Biochemist: Which surface does this nanobody cover? Its target is a HicA family addiction module toxin from the Patescibacteria group.

The target sequence is: MPRINSVHWKEFERFLLAVGCTFKREKGDHRVYWKEGVKRPIVLPRDTALPVFIILNNLKVLGITREEYLAYLKK

The starting nanobody is: QLQLVESGGGLVQAGGSLRLSCTASGSIYYMGWFRQGPGKEREFVAYIHWRTGNTYYADSVKGRFTISRDNAKNTLYLQMNSLKSEDTAVYYCAATSLRRNDEIVWGKGTRVTVSS

Co-folded model of the target and the binder:
């Protein structure tokens, strides 16, 4: 299985914007995004090495598979 | 190989407090807490970047829970105050090592039950 690596939070933000998320606000040490049809906001810590468990949690909220995310990264 | 051992779970009255501990057997990049309530998916609670000490919390626990670390003991803590029945869950410690930051190591979990 291809692995998911930690990424700078700005790189994950680019993915969020690419899949239709909209920036809502910054709350302290994190940024909040939302996407129409998603049950709860996407919360993105401003971490230069975003943990994989946060990436996976946000993919789950978005309804995006690991494979879809990895395909995005190959573009 | 990184291994994690949680402790501190138990039965507590609503409004009460409990402190969870998780001791790691290796070098840590991130550590955090997740929880799984009855019939629910596992959800994020809080994490800490080991080197910098930077912390982050789920909105549902912010202001009530405090994550902290003791570098000398290689131990993560979760201080849980103002506990509510919806905090009832198995709490899992999770970590990534400096060596393989793409692999998540999970503890076995420690049960927290909040009675009303």

Structural biologist: It covers a hydrophobic patch formed by the target's Pro45, Pro51 and the helical residues Phe53 and Ile54, with Asp47, Lys27 and Arg3 around it. All structures and outcomes here are computed rather than measured, so real binding may differ. Numbering is sequential along each chain, with no antibody scheme.

Biochemist: How do you rate the first round, Tyr29 to Lys with Tyr30 to His?

Structural biologist: Beneficial, by prediction, so this becomes the incumbent, the design that further changes build on. In the binder's CDR1, His30 keeps the tyrosine's contacts with target Pro51, Phe53 and the Ala49 backbone, but drops its hydrogen bond to Asp47. Binder position 29 only grazes the target either way. These contacts don't explain the gain, and neither change can take sole credit.

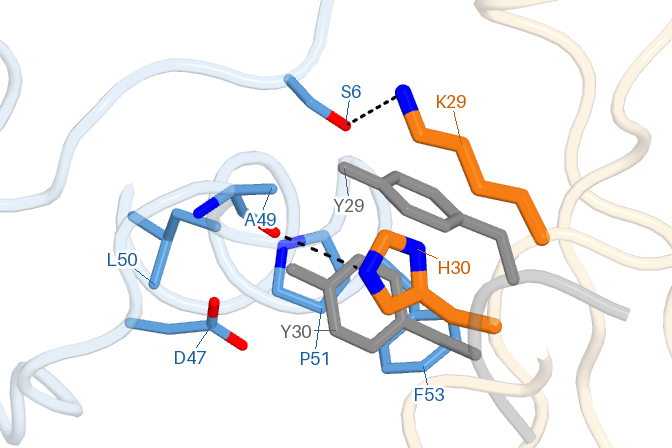
Tyr29 to Lys and Tyr30 to His, with old side chains gray, new ones orange, and target residues, including Ser6, Asp47, Pro51 and Phe53, blue. In every panel, a dashed line is a polar contact in that particular model; the discussion ignores those that don't recur across predictions.

Biochemist: Does Asn101 to Tyr with Asp102 to Leu strengthen or weaken the complex?

Structural biologist: It weakens the predicted complex greatly. In the incumbent's CDR3, Asn101 skims the target's N-terminal loop, while Asp102 rests against target Arg3 and Ile4 and forms a salt bridge with Arg66. The variant cannot be placed reliably; perhaps this polar edge suits two greasier side chains poorly.

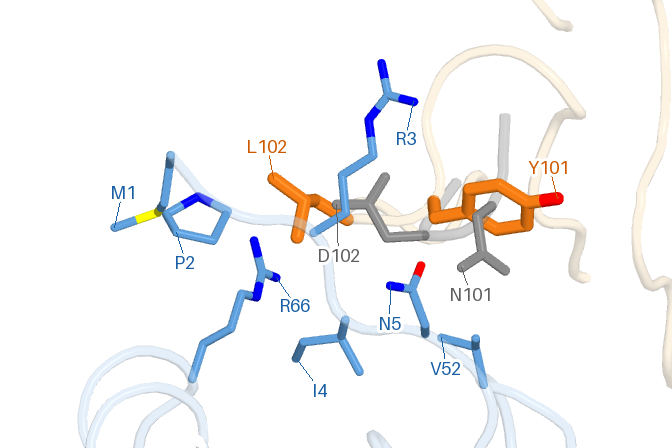
Asn101 to Tyr and Asp102 to Leu, near target Arg3, Ile4 and Arg66.

Biochemist: Would I regret ordering Thr55 to Asn with Asp102 to Pro?

Structural biologist: Probably; predicted binding gets far worse, and no dependable pose emerges. Binder Thr55 only brushes target Asp29. Proline removes the binder's charge beside target Arg3 and may distort CDR3, though the two changes aren't separated.

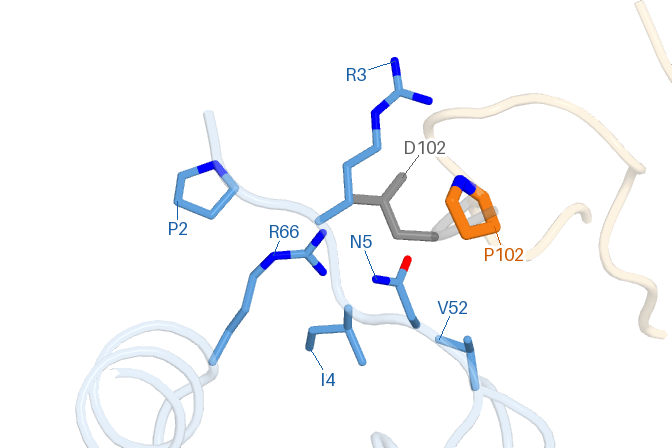
Asp102 to Pro, overlaid on the incumbent's pose near target Arg3, Ile4 and Arg66.

Biochemist: Which way does affinity move with Asp102 to Trp alone?

Structural biologist: Downward, as modelled. The aspartate lies by target Arg3, Ile4 and Arg66, whereas the tryptophan's contacts are uncertain. I infer that a small acid suits this basic neighborhood better than a bulky ring.

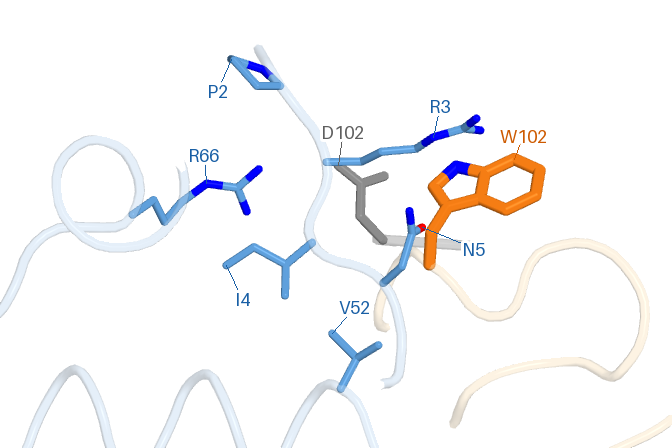
Asp102 to Trp, beside target Arg3, Ile4 and Arg66.

Biochemist: How would you rate Asn101 to Asp?

Structural biologist: Beneficial in the prediction, and it is carried forward. Where asparagine made only glancing contacts, aspartate accepts a hydrogen bond from target Ser6. Binder His30 also gains a bond to target Asp47, while binder Asp102 loses its salt bridge to target Arg66. The new bonds may help, and that bridge appears dispensable.

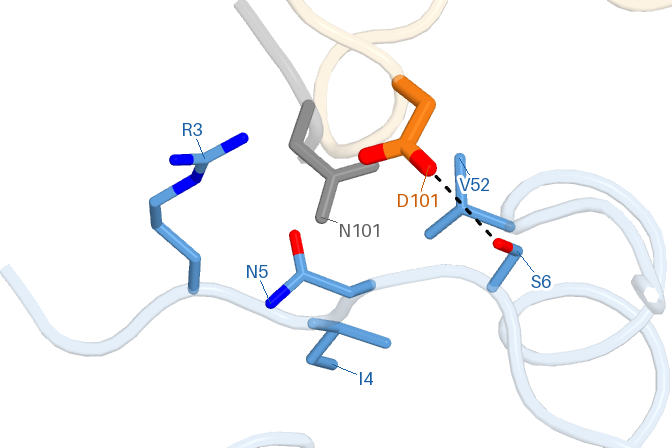
Asn101 to Asp, with target Asn5, Ser6 and Val52.

Biochemist: Does Tyr47 to Phe make the complex stronger or weaker?

Structural biologist: Much weaker, by prediction. At the start of the binder's CDR2, Tyr47 lies against target Pro45, Pro51, Phe53 and Ile54 and hydrogen-bonds to target Asp47. Phenylalanine lacks only the hydroxyl, yet yields no trustworthy pose, which suggests that this bond helps position the ring.

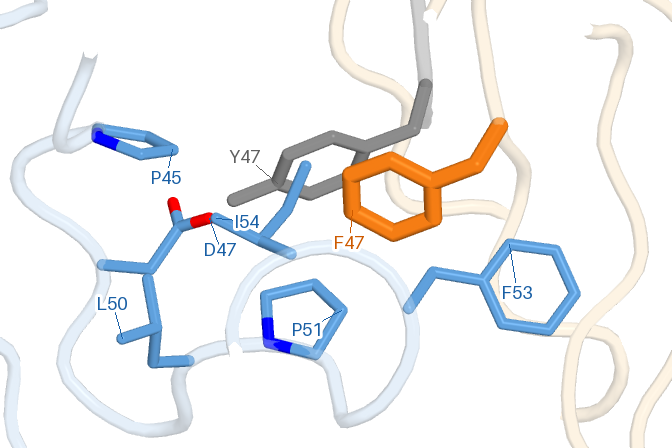
Tyr47 to Phe, among target Pro45, Asp47, Pro51, Phe53 and Ile54.

Biochemist: Is Gly32 to Phe with Tyr47 to Leu an order I'd regret?

Structural biologist: Probably; computed binding is far poorer, with no settled placement. Leucine gives up the tyrosine's ring and hydroxyl. Binder Gly32 just reaches target Phe53, so a ring there may crowd it. Either change could be responsible.

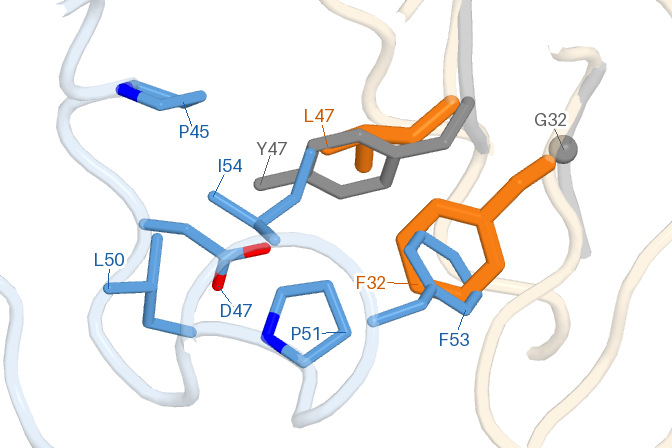
Gly32 to Phe and Tyr47 to Leu, overlaid on the incumbent's pose by target Asp47, Pro51 and Phe53.

Biochemist: Where does affinity go with Ile104 to Val?

Structural biologist: Upward, in the prediction, making this the incumbent. The smaller CDR3 side chain still meets target Val52, Phe53 and Leu56. Elsewhere, binder His49 gains a hydrogen bond to target Asp47 and contact with Ala49, as binder His30 loses its bonds to both. Trimming one carbon may let the interface settle differently.

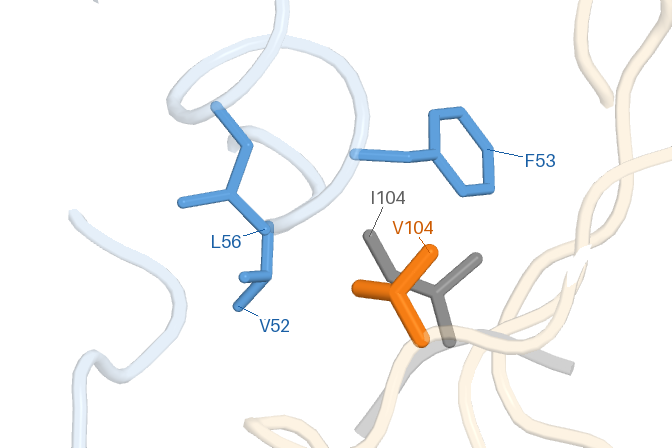
Ile104 to Val, against target Val52, Phe53 and Leu56.

Biochemist: What's your rating of Asn54 to Lys with Thr55 to Ser?

Structural biologist: Beneficial, as computed, and both are kept. In the binder's CDR2, position 54 has no lasting target contact before or after, and 55 still skims target Asp29. Binder Asp59 gains a hydrogen bond to target His30, while binder Asp101 loses its bonds to target Ser6. That exchange doesn't clearly explain the improvement.

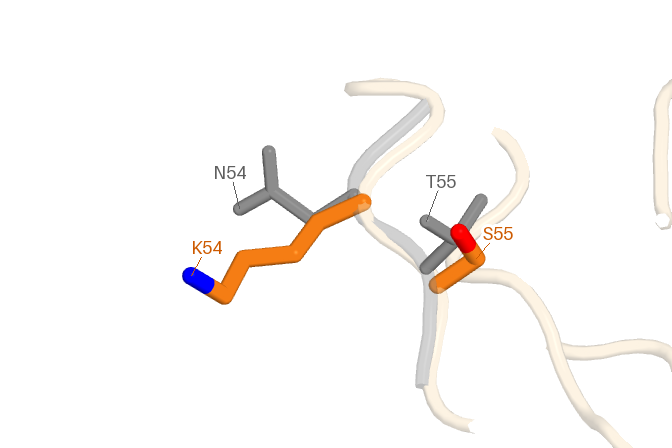
Asn54 to Lys and Thr55 to Ser, with no target residue near enough to draw.

Biochemist: Does Tyr47 to Asp with Tyr56 to Phe tighten or loosen the complex?

Structural biologist: It is expected to loosen it severely. Both binder tyrosines touch target Pro45 and Asp47, and Tyr56 also meets target Asp29. The variant's pose is unresolved, but replacing a ring with an acid beside the target's own Asp47 plausibly costs packing and adds repulsion. The share due to binder Phe56 is unknown.

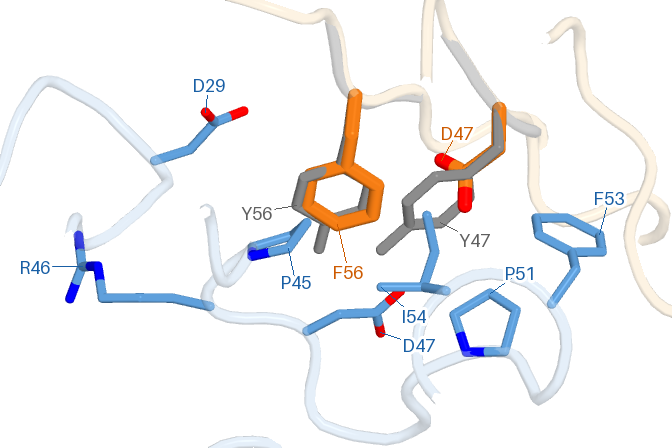
Tyr47 to Asp and Tyr56 to Phe, overlaid on the incumbent's pose near target Asp29, Pro45 and Asp47.

Biochemist: Would I regret Tyr47 to Phe on the present incumbent?

Structural biologist: Probably; predicted binding gets worse. This time the ring holds its place on the hydrophobic patch, but the hydrogen bond to target Asp47 is gone. New bonds from binder Tyr56 to the target's Arg46 backbone and from binder Asp101 to target Ser6 apparently don't compensate.

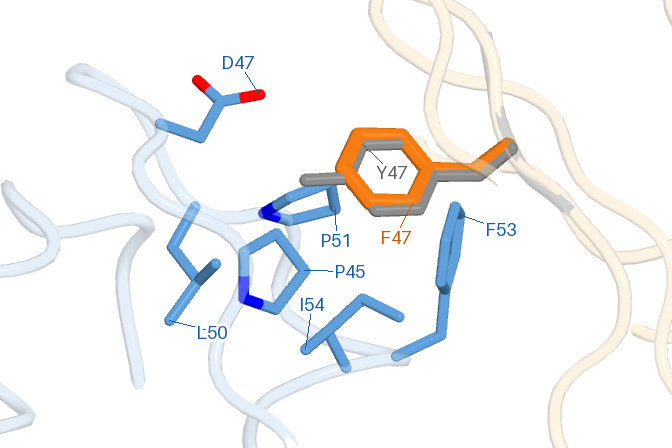
Tyr47 to Phe, with target Pro45, Asp47, Pro51 and Phe53.

Biochemist: In which direction does His49 to Lys move affinity?

Structural biologist: Downward, by prediction. The binder's histidine hydrogen-bonds to target Asp47 and nestles against it and Ala49. Lysine makes a salt bridge to that aspartate and a bond to the alanine's backbone, while binder Asp59 switches its salt bridge from target Lys27 to Arg25. Immobilizing and desolvating a flexible lysine may cost more than its bonds repay.

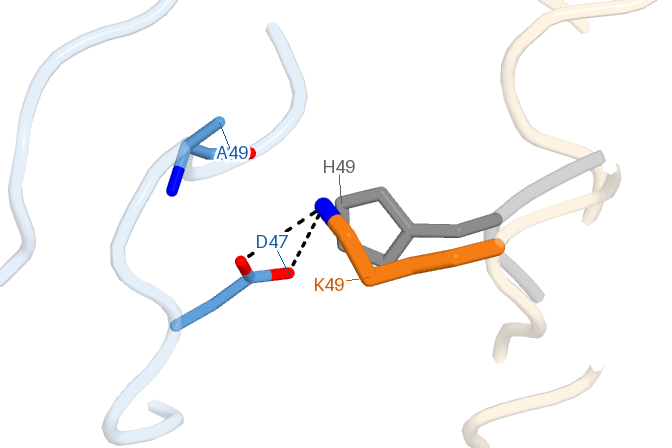
His49 to Lys, beside target Asp47 and Ala49.

Biochemist: How does Gly32 to Leu with Tyr47 to Met rate?

Structural biologist: Very harmful, as modelled, leaving no credible pose. Methionine is hydrophobic but cannot reproduce the tyrosine's bond to target Asp47, and leucine adds bulk near target Phe53. Both could contribute.

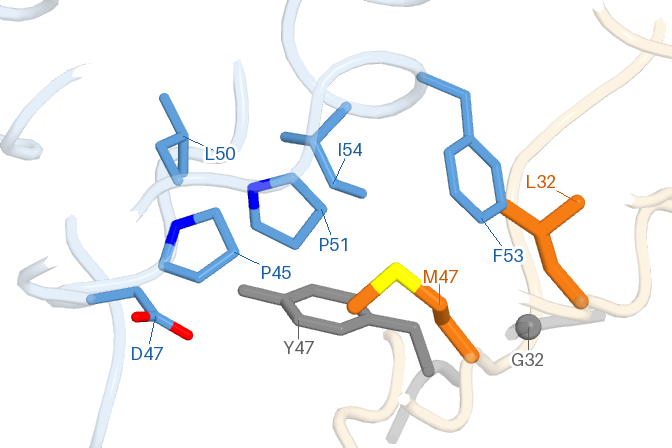
Gly32 to Leu and Tyr47 to Met, near target Asp47, Pro51 and Phe53.

Biochemist: Does Asp101 to Leu with Asp102 to Trp strengthen or weaken binding?

Structural biologist: It weakens predicted binding. Binder Leu101 only grazes target Val52, and binder Trp102 leans on target Arg3 as the aspartate did. Binder Thr96 also loses contact with target Phe53. CDR3 seems to surrender two charges without gaining useful packing.

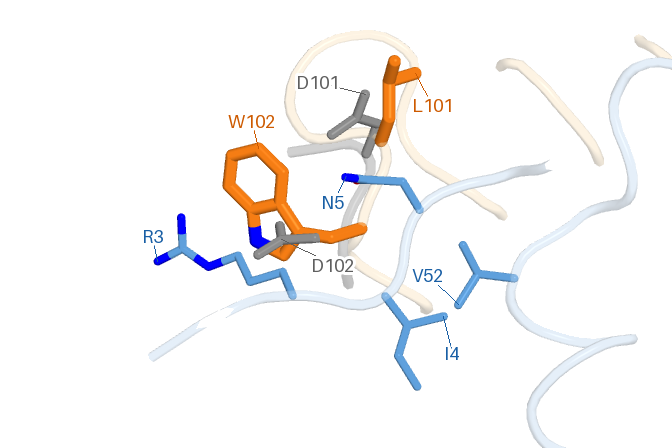
Asp101 to Leu and Asp102 to Trp, by target Arg3, Asn5 and Val52.

Biochemist: Would I be sorry to order Ser55 to Ala?

Structural biologist: Not really; expected binding is about the same, and the incumbent keeps serine. Either residue scarcely reaches target Asp29, so this hydroxyl seems to add little.

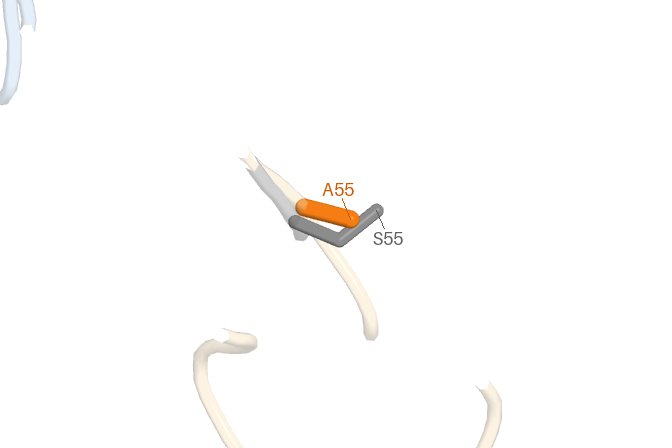
Ser55 to Ala, with no target residue close enough to show.

Biochemist: Which way does Gly32 to Trp take affinity?

Structural biologist: Sharply downward, in the prediction. Glycine sits at the edge of contact with target Phe53, and the tryptophan variant cannot be positioned with confidence. This single change suggests that the absence of a side chain leaves room for the target's ring.

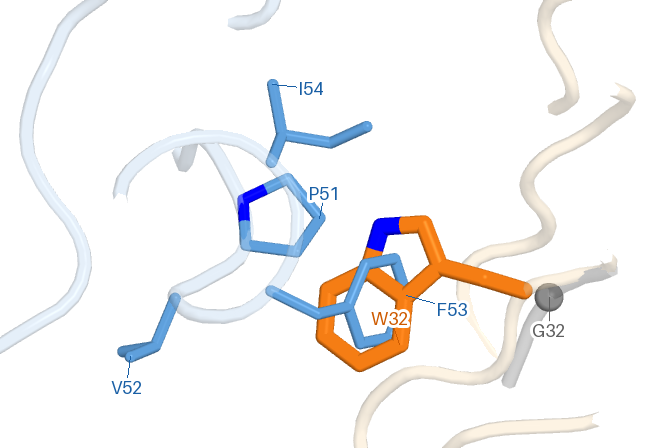
Gly32 to Trp, overlaid on the incumbent's pose by target Pro51, Val52, Phe53 and Ile54.

Biochemist: How do you rate Ala94 to Lys?

Structural biologist: Very harmful, by prediction. At the base of the binder's CDR3, alanine's methyl group meets target Phe53. Lysine gives no reliable arrangement, probably because a long, charged chain fits poorly in that hydrophobic space.

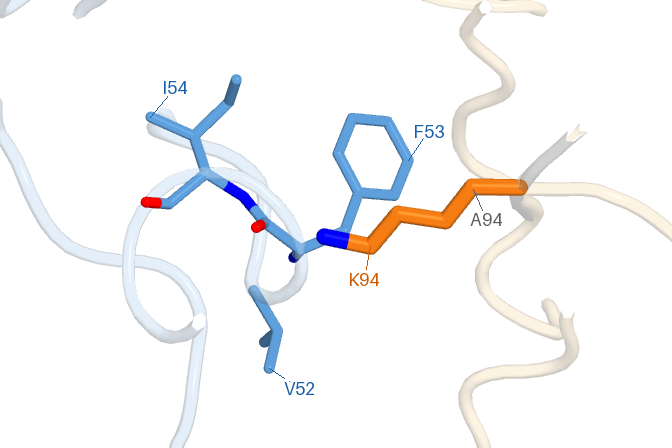
Ala94 to Lys, overlaid on the incumbent's pose near target Val52, Phe53 and Ile54.

Biochemist: Is the complex stronger or weaker with His49 to Phe and Asp102 to Gln?

Structural biologist: Far weaker, as computed. Binder Phe49 loses the histidine's hold on target Asp47 and Ala49, and binder Tyr47 loses its packing against that aspartate. Binder Gln102 stays on target Arg3 and adds a hydrogen bond to Asn5, while binder His30 and Lys54 pair with target Asp47 and Asp29, respectively. Losing the histidine may outweigh these gains, but the changes aren't isolated.

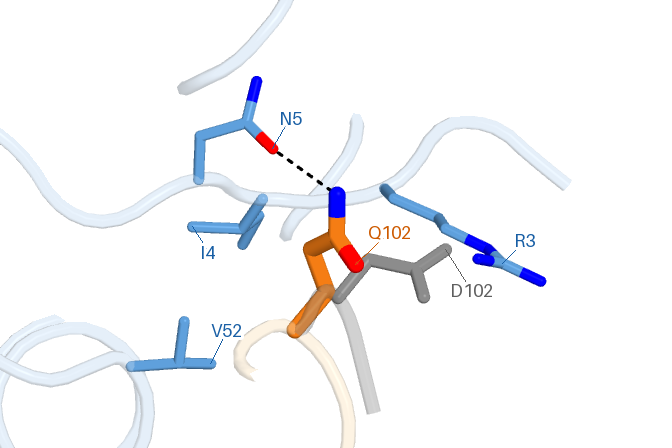
Asp102 to Gln, with target Arg3, Ile4, Asn5 and Val52.

Biochemist: Which design comes out best overall?

Structural biologist: The incumbent from round nine: QLQLVESGGGLVQAGGSLRLSCTASGSIKHMGWFRQGPGKEREFVAYIHWRTGKSYYADSVKGRFTISRDNAKNTLYLQMNSLKSEDTAVYYCAATSLRRDDEVVWGKGTRVTVSS

It carries Tyr29 to Lys, Tyr30 to His, Asn54 to Lys, Thr55 to Ser, Asn101 to Asp and Ile104 to Val. Its predicted binding is far better than the starting design's, with moderate confidence in the interface.

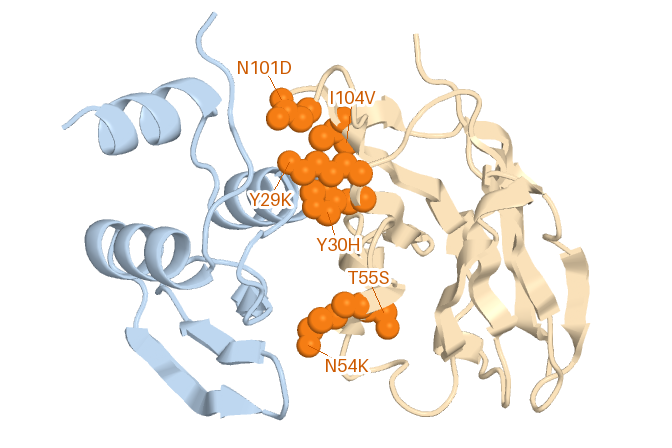
The whole final complex, with the target pale blue, the binder pale orange and side chains that differ from the start as orange spheres.

Biochemist: So what does this target want from a binder?

Structural biologist: The predictions favor a snug pocket for target Phe53, lined by binder His30, Phe34, Tyr47, Ala94, Thr96 and Val104. Small binder residues suit it: glycine at 32, alanine at 94, and valine over isoleucine at 104. They also favor rings that can hydrogen-bond to target Asp47, namely the binder's Tyr47 and His49, with its Tyr56 packed alongside.

At the rim, the modelled binder sets Glu41, Asp59 and Lys62 against the opposite charges of target Lys39, Lys27 and Asp29, though no round changes those positions. Aspartates are favored at binder 101 and 102, while 55 accepts serine or alanine. The predictions argue against crowding the pocket or putting charge in it, removing the binder's Tyr47 hydroxyl, trading its His49 for lysine, and placing bulky hydrophobic residues beside the target's polar N-terminal loop.